Student: The target is the Secretion system C-terminal sorting domain-containing protein from Aequorivita: MADLAGVNDNALANFSLSPNPASGRVNINTTVAGEKHVVVYDVLGKQVINTTVAGNELNISSLKAGVYMVSVTQNKVSATKKLIVQ

The starting antibody Fv, numbered sequentially along each chain, is: VH: EVQLVESGGGLVQPGGSLRLSCAASGFTSDDDIMNWVRQAPGKGLEWVSYIRAPVGIIYYADSVKGRFTISRDNAKNSLYLQMNSLRAEDTAVYYCARDEPLEIGGVDFFLYQYWGQGTLVTVSS VL: DIVMTQSPLSLPVTPGEPASISCRSSQSYVYSDGKSLVDWYLQKPGQSPQLLIYLASNRASGVPDRFSGSGSGTDFTLKISRVEAEDVGVYYCMQKSNEDTFGQGTRLEIK

This is the structural model for those sequences.
């Protein structure tokens, strides 16, 4: 699990998840407009969500409370951040 | 060692179909991007399509959308391009190319590090 | 859509002299730490393309240090400090995105 320190708000590496912790939904905020491909993994590495998001909002209502890793891909660049679901 | 070998090229009439294959070996990562890139005789490089596995991201160039289908067989470590409704302007050498992930500061970037030798497709009456 | 414009399209060079190729993108993609998703490739006569420079300025493995890349935003440059006979071929810049876009190519020849 690797988190990036805040660097440049114009890069995918600096995407943010809000709120975090979250319930029901979470926003994935990037500075580059366009669709995002999102994969969410549980602590065992199992894919629990695999979807494309046109806006910023990801539906997480199917997820039980716990710790997850959210992998976001945009324009062949990928980064991963931790999400806490309550 | 990493190898990419294309096959399936040949001569076909306009409106016809052809299926290209790319056999990949020597890779250990299953999170990669595989591309088809073509080059018409005497012309420059043109990206055609890619597929990222295992997540399943697929993109096509506008010039081939609806006519070409990219696919992948993980068990055979093979990449395919099904080409239908072929036109004269599809005449080109078709390269298979693999983007390898490079991690910098927790971010994955993908590089066209490996290329096959190409296979020639000629669409002619 | 992204357009990558190279200049010059033909570049005759005397051996031992420097060479410079420019590439302009119609859009600017800047990622982590200001990195630009622009790569450079060389296609030697009769060969497949090979990666020279990635992320605007990084030499790929095995690429001689006479090759260098620079630029950010929309303007990128590939330089060869001393051209050798083995450098003959067509050079392409490429903007990496969901729909990768190559420049038209620059043919480097020994005159």
């Amino acid at each position: 699990m690797a988190d990036l320190a805040g660097v440049n708000d114009n890069a995918l590496a600096n995407f943010s998840l809000s709120p975090n912790p979250a319930s029901g939904r979470v926003n994935i905020n990037t500075t580059v407009a366009g669709e995002k491909h999102v994969v969410v993994y549980d602590v065992l590495g199992k894919q629990v969500i695999n979807t494309t998001v046109a806006g910023n909002e990801l539906n997480i209502s199917s997820l039980k409370a716990g710790v997850y890793m959210v992998s976001v891909t945009q324009n062949k660049v990928s980064a991963t951040k931790k999400l806490i679901v309550q | 060692e990493v190898q990419l070998v294309e096959s399936g090229g040949g001569l076909v009439q306009p409106g016809g179909s052809l299926r290209l294959s790319c056999a990949a070996s020597g890779f250990t990562s299953d999170d990669d991007i595989m591309n088809w890139v073509r080059q018409a005789p005497g012309k420059g490089l043109e990206w055609v399509s890619y597929i990222r596995a295992p997540v399943g991201i697929i993109y096509y160039a506008d010039s081939v959308k609806g006519r070409f289908t990219i696919s992948r067989d993980n068990a055979k470590n093979s990449l395919y391009l099904q080409m239908n409704s072929l036109r004269a302007e599809d005449t080109a050498v078709y390269y298979c190319a693999r983007d390898e992930p490079l991690e910098i500061g927790g971010v994955d970037f993908f590089l066209y590090q490996y290329w096959g030798q190409g296979t020639l497709v000629t669409v002619s009456s | 859509d992204i357009v990558m414009t190279q200049s010059p399209l033909s570049l005759p060079v005397t051996p031992g002299e420097p060479a410079s190729i420019s590439c302009r993108s119609s859009q600017s993609y800047v990622y982590s730490d200001g990195k630009s998703l622009v790569d450079w490739y060389l296609q030697k006569p009769g060969q497949s393309p090979q990666l020279l420079i990635y992320l605007a300025s990084n030499r790929a493995s095995g690429v001689p240090d006479r090759f260098s890349g620079s630029g950010s935003g929309t303007d990128f440059t590939l330089k060869i400090s001393r051209v050798e006979a083995e450098d003959v071929g067509v050079y392409y810049c490429m903007q990496k995105s969901n729909e990768d876009t190559f420049g038209q190519g620059t043919r480097l020849e020994i005159k």

Tutor: Every structure and outcome here is a computed prediction, not a laboratory measurement.

Student: What does heavy-chain D99E do? Asp99, in CDR-H3, forms a salt bridge with target Lys76.

Tutor: Predicted binding is improved, so this candidate becomes the parent. Glu99 keeps the bridge and also lies against Lys76, probably thanks to its extra methylene. Heavy-chain Val107 gains contact with target Leu12.

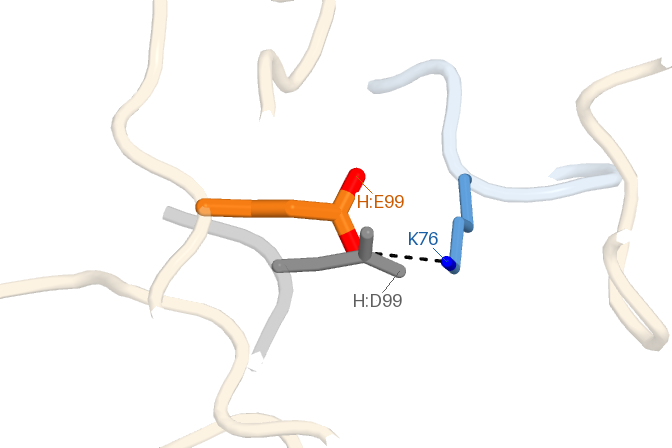
Heavy-chain D99E beside target Lys76, with old side chains gray, new ones orange and target residues blue. Each close-up shows one of several predicted models, with close polar atoms joined by dashes; the description keeps to bonds found in a majority of the models.

Student: And heavy-chain I33Y+Y112W? Ile33 rests against target Lys76, which Tyr112 only grazes.

Tutor: The pair underperforms in silico. The new rings make similar contacts, but heavy-chain Glu99 and light-chain Lys96 stop packing against Lys76. Extra bulk may disturb the lysine's surroundings.

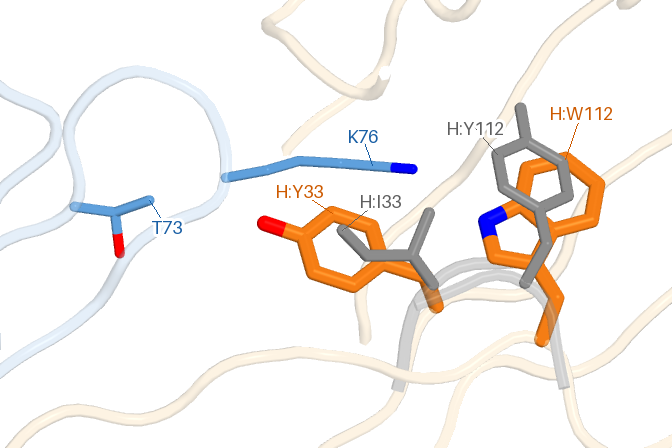
Heavy-chain I33Y+Y112W near target Thr73 and Lys76.

Student: Light-chain Asp100, in CDR-L3, also forms a salt bridge with target Lys76. What about D100G?

Tutor: Predicted affinity is far lower. Glycine makes no steady contact, the pose shifts, and packing against target Leu12, Val32 and Asn75 is lost. The carboxylate likely helps anchor the whole arrangement.

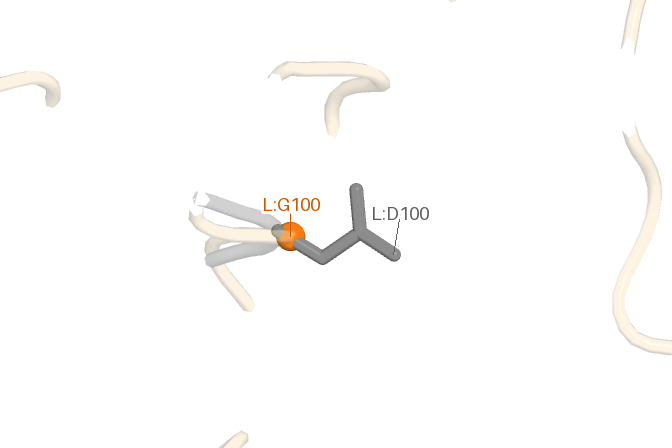
Light-chain D100G, with the parent laid onto the candidate's pose.

Student: How does heavy-chain Y50M+F110I fare? Tyr50 lies against target Lys76, while Phe110 brushes Lys76 and Ser78.

Tutor: It is predicted to be severely damaging. No reliable binding arrangement emerges, leaving no contacts to interpret. Losing either aromatic ring could be responsible.

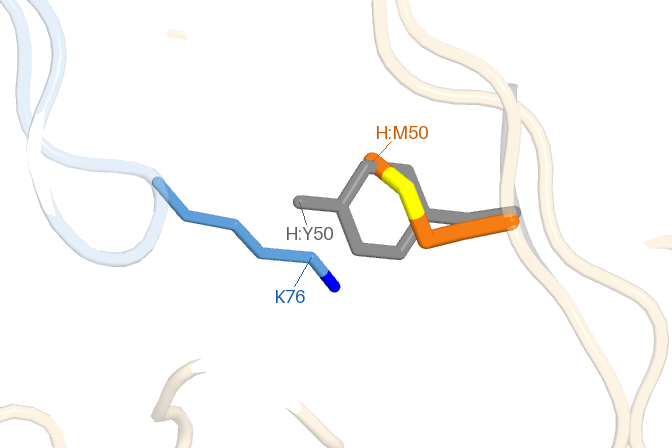
Heavy-chain Y50M near target Lys76, with the candidate laid onto the parent's pose.

Student: What if F110I accompanies V55L in the heavy chain? Val55, in CDR-H2, touches target Val39 and hydrogen-bonds through its backbone to target Asn50.

Tutor: Predicted binding is reduced. Leu55 only skims target His37, Val39 and Gln47, and Ile110 has no steady contact. The pose moves, bringing the light chain against target Ala11 and Leu12, while heavy-chain Arg52 loses its hydrogen bonds to target Thr73 and Ser78. Either new shape may fit poorly.

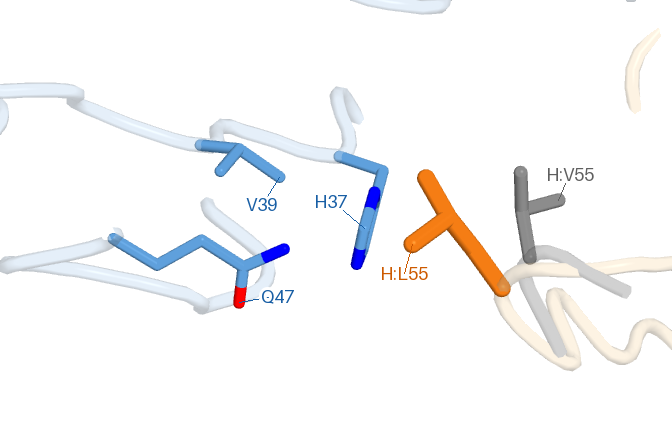
Heavy-chain V55L near target His37, Val39 and Gln47, with the parent laid onto the candidate's pose.

Student: And heavy-chain F110L alone, given Phe110's faint contact with target Lys76 and Ser78?

Tutor: Predicted affinity is lower. Leu110 still grazes Lys76, but the pose shifts. Despite new light-chain contacts, heavy-chain Arg52 loses its bond to target Thr73 and heavy-chain Glu99 its packing against Lys76. I infer that the ring supports the shape of the binding site.

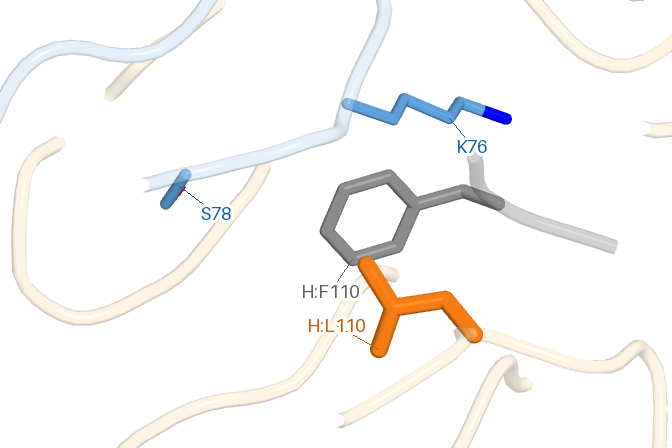
Heavy-chain F110L near target Lys76 and Ser78.

Student: Next is heavy-chain I57L+G105L. Ile57 contacts target His37 and Thr73, and Gly105 just reaches target Gly6 and Ala13.

Tutor: This candidate outperforms the parent in silico and replaces it. Leu57 keeps only His37, which heavy-chain Val55 now touches too, and Leu105 settles against target Leu12. That hydrophobic pairing is a plausible cause, though neither replacement is tested alone.

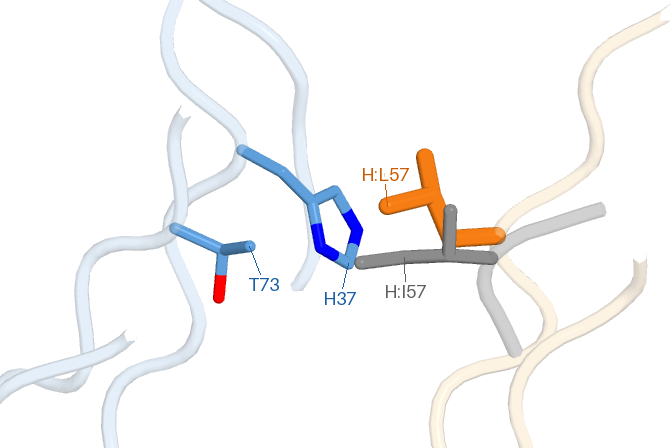
Heavy-chain I57L beside target His37 and Thr73.

Student: What about light-chain L37H+S97N? Leu37 sits against target Val77, and Ser97 against target Asn75.

Tutor: Predicted binding is sharply reduced, and the complex cannot be placed with confidence. A polar ring may not suit the valine, or asparagine may crowd Asn75.

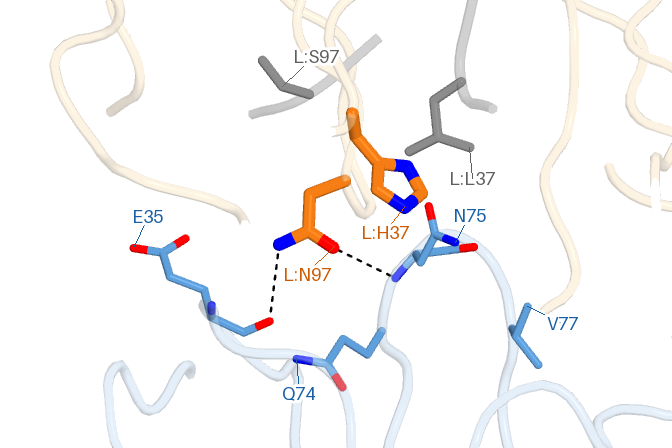
Light-chain L37H+S97N near target Glu35, Gln74, Asn75 and Val77.

Student: And heavy-chain Y50F+P54A? Tyr50 flanks target Lys76, and Pro54 hardly reaches target Gln47.

Tutor: The pair is predicted to be advantageous and is carried forward. Phe50 still flanks Lys76, so the hydroxyl seems dispensable. Ala54 makes a backbone hydrogen bond to Gln47, perhaps because it has the amide hydrogen that proline lacks. The credit cannot be divided between them.

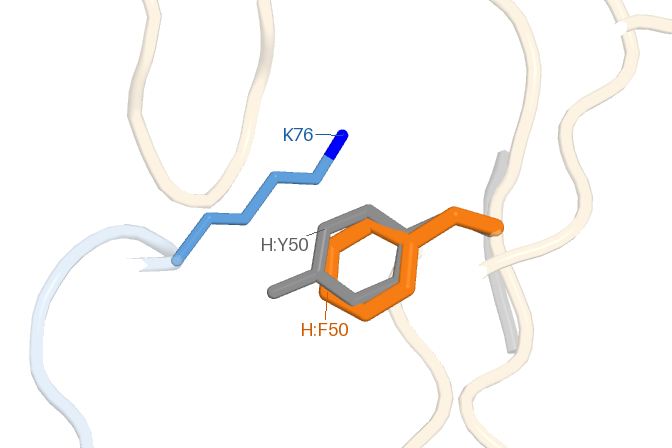
Heavy-chain Y50F beside target Lys76.

Student: What happens with heavy-chain D108E plus light-chain L37V? Asp108 shares a backbone-to-backbone hydrogen bond with target Ser78, and Leu37 contacts target Val77.

Tutor: Predicted binding is essentially unchanged, so the parent stays. Glu108 keeps the bond and adds packing against Ser78, while Val37 nearly loses Val77. Both effects may be small, or they may cancel.

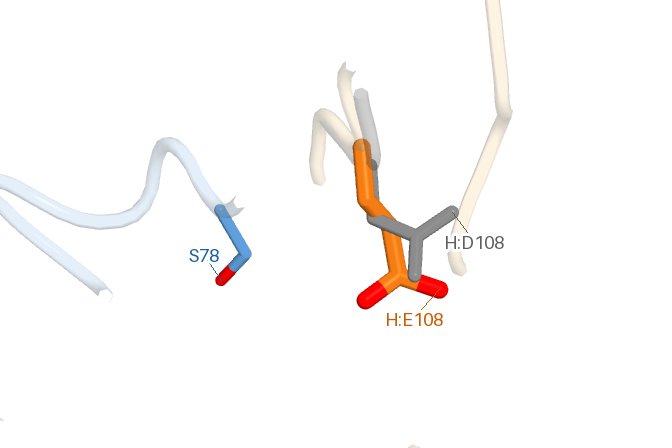
Heavy-chain D108E beside target Ser78, with the parent laid onto the candidate's pose.

Student: And heavy-chain D108L, at that same Ser78 contact, plus light-chain S32A? Ser32 skims target Ala11 and Leu12.

Tutor: They are predicted to be tolerated, without displacing the parent. Leu108 keeps the backbone bond and leans on Ser78, while Ala32 remains peripheral. Heavy-chain Arg52 gains a bond to Ser78, and heavy-chain Phe110 packs against target Lys76. Position 108 apparently works through its backbone and needs no charge.

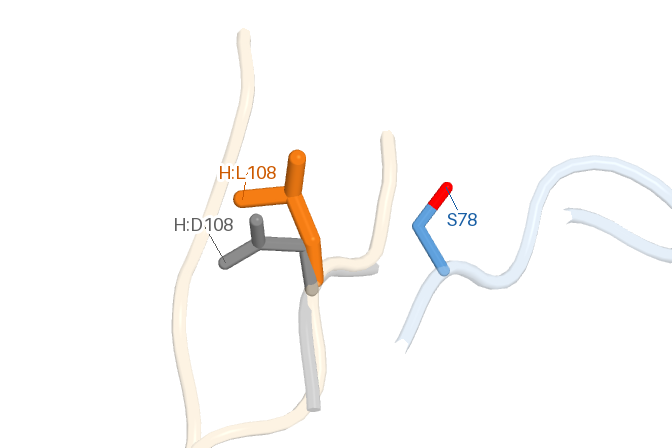
Heavy-chain D108L beside target Ser78.

Student: How about light-chain D33N+S97P? Asp33 touches target Leu12, and Ser97 touches target Asn75.

Tutor: This candidate underperforms badly in silico. Asn33 has no steady contact, Pro97 scarcely reaches Asn75, and light-chain Lys96 no longer rests against target Lys76. Proline may distort CDR-L3, although the loss at Leu12 could also matter.

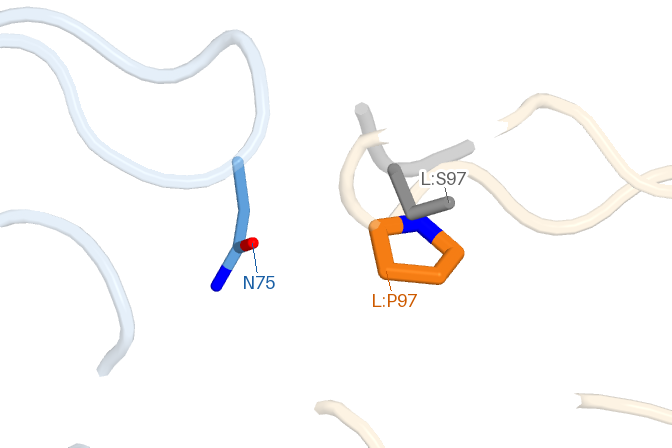
Light-chain S97P near target Asn75, with the parent laid onto the candidate's pose.

Student: What of light-chain S32G+D100W? Ser32 lies at the edge of target Ala11 and Leu12, while Asp100 packs and pairs its charge with target Lys76.

Tutor: Predicted affinity falls steeply, with no dependable pose. Losing the salt bridge is the likelier cause, since D100G alone is also very damaging in the predictions.

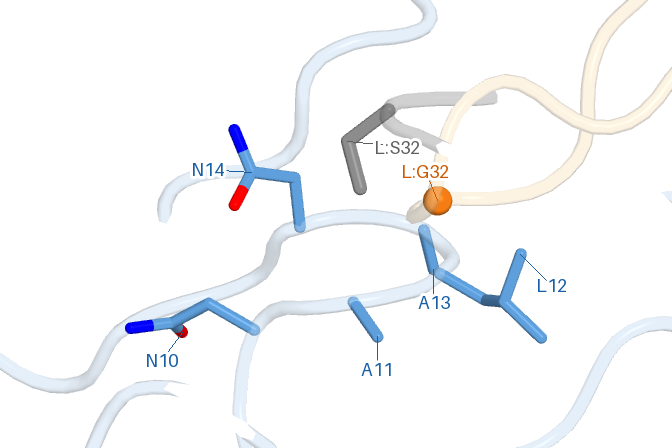
Light-chain S32G near the target stretch from Asn10 to Asn14, with the candidate laid onto the parent's pose.

Student: And heavy-chain F110P plus light-chain Y29L? Phe110 brushes target Lys76 and Ser78, and Tyr29 lies against target Val32 and Asn75.

Tutor: The predicted damage is large, and the docking is too uncertain to show contacts. That fits a supporting role for Phe110, but losing Tyr29 may contribute.

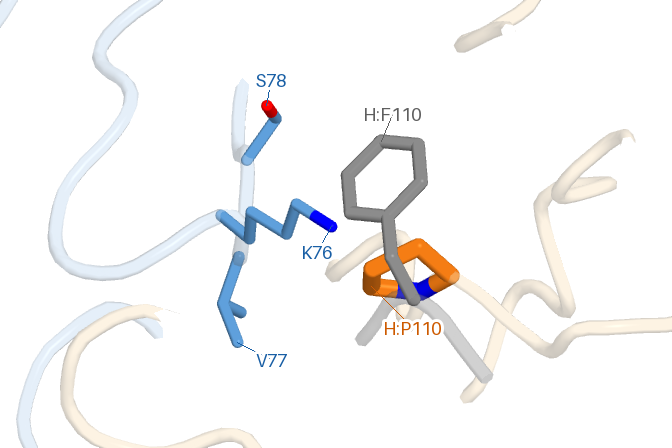
Heavy-chain F110P near target Lys76, Val77 and Ser78.

Student: What does light-chain S32L+L37S do? Ser32 grazes target Ala11 and Leu12, and Leu37 meets target Val77.

Tutor: Predicted affinity is about level, and the parent is kept. Leu32 finds no steady partner, and Ser37 only skims Val77. Neither original side chain seems essential.

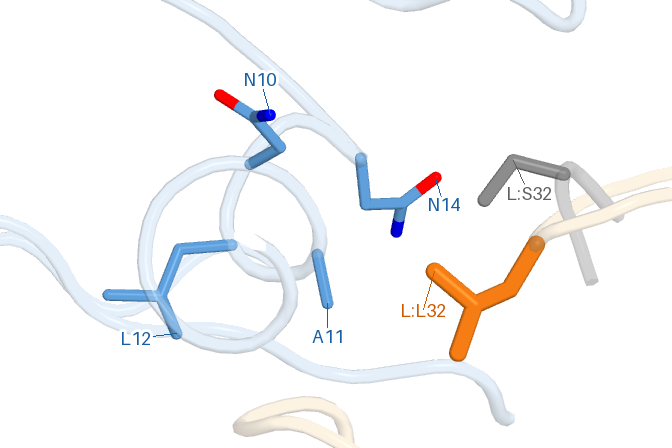
Light-chain S32L near target Asn10, Ala11, Leu12 and Asn14.

Student: What about heavy-chain V55I plus light-chain D33W? Val55 contacts target His37 and Val39, with a backbone bond to target Asn50, and Asp33 touches target Leu12.

Tutor: Predicted binding is improved, making this the parent. Ile55 keeps those contacts and adds a backbone hydrogen bond to His37. Trp33 lies against Leu12, while heavy-chain Leu105 gains packing there and heavy-chain Arg52 bonds to target Ser78. An indole should suit leucine better than a carboxylate does, and isoleucine retains valine's beta-branching, so either may help.

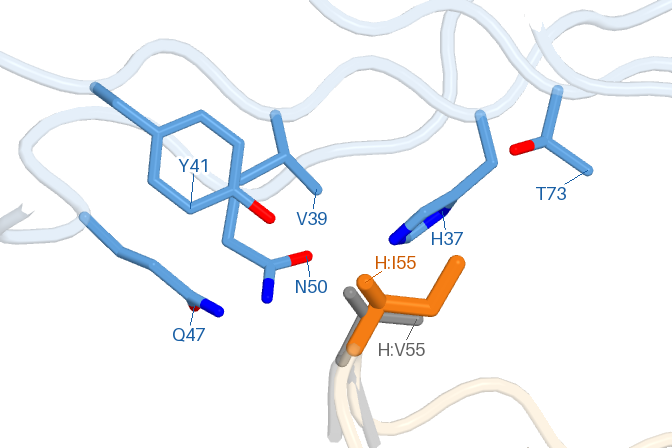
Heavy-chain V55I among target His37, Val39, Tyr41, Gln47, Asn50 and Thr73.

Student: Which design is best overall?

Tutor: That last candidate, which far outperforms the start in silico and has a confidently predicted interface. It carries heavy-chain Y50F+P54A+V55I+I57L+D99E+G105L and light-chain D33W.

Its sequence is: VH: EVQLVESGGGLVQPGGSLRLSCAASGFTSDDDIMNWVRQAPGKGLEWVSFIRAAIGLIYYADSVKGRFTISRDNAKNSLYLQMNSLRAEDTAVYYCAREEPLEILGVDFFLYQYWGQGTLVTVSS VL: DIVMTQSPLSLPVTPGEPASISCRSSQSYVYSWGKSLVDWYLQKPGQSPQLLIYLASNRASGVPDRFSGSGSGTDFTLKISRVEAEDVGVYYCMQKSNEDTFGQGTRLEIK

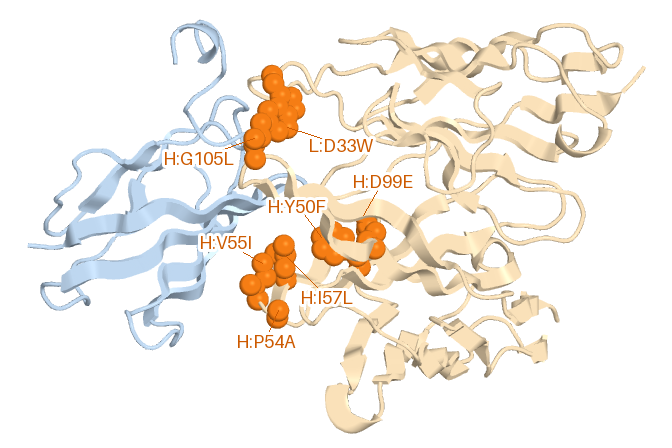
The final complex, with the target pale blue, the binder pale orange and side chains that differ from the start as orange spheres.

Student: So what does this target want from a binder?

Tutor: The predictions favor enclosing target Lys76 with acids at heavy-chain 99, preferably glutamate, and light-chain 100. Heavy-chain Asn35 adds a hydrogen bond, and Ile33 and Phe50 of that chain supply nonpolar walls. Nearby, target Val77 meets heavy-chain Phe109 and light-chain Tyr31, while target Asn75 meets light-chain Tyr29, Ser97 and Asn98.

Along the target's strands, the favored design puts aliphatic heavy-chain residues 55 and 57 against His37, with 55 also covering Val39. It hydrogen-bonds through heavy-chain Arg52, Tyr59 and the backbone at 54, 55 and 108. Target Leu12 appears to suit large hydrophobic partners at heavy-chain 105 and light-chain 33.

Heavy-chain 108 and light-chain 32 and 37 accept several side chains, though not necessarily all. The predictions argue against removing light-chain Asp100 or heavy-chain Phe110. With less certainty, because the replacements come in pairs, they also disfavor adding bulk around target Lys76 or replacing light-chain Ser97.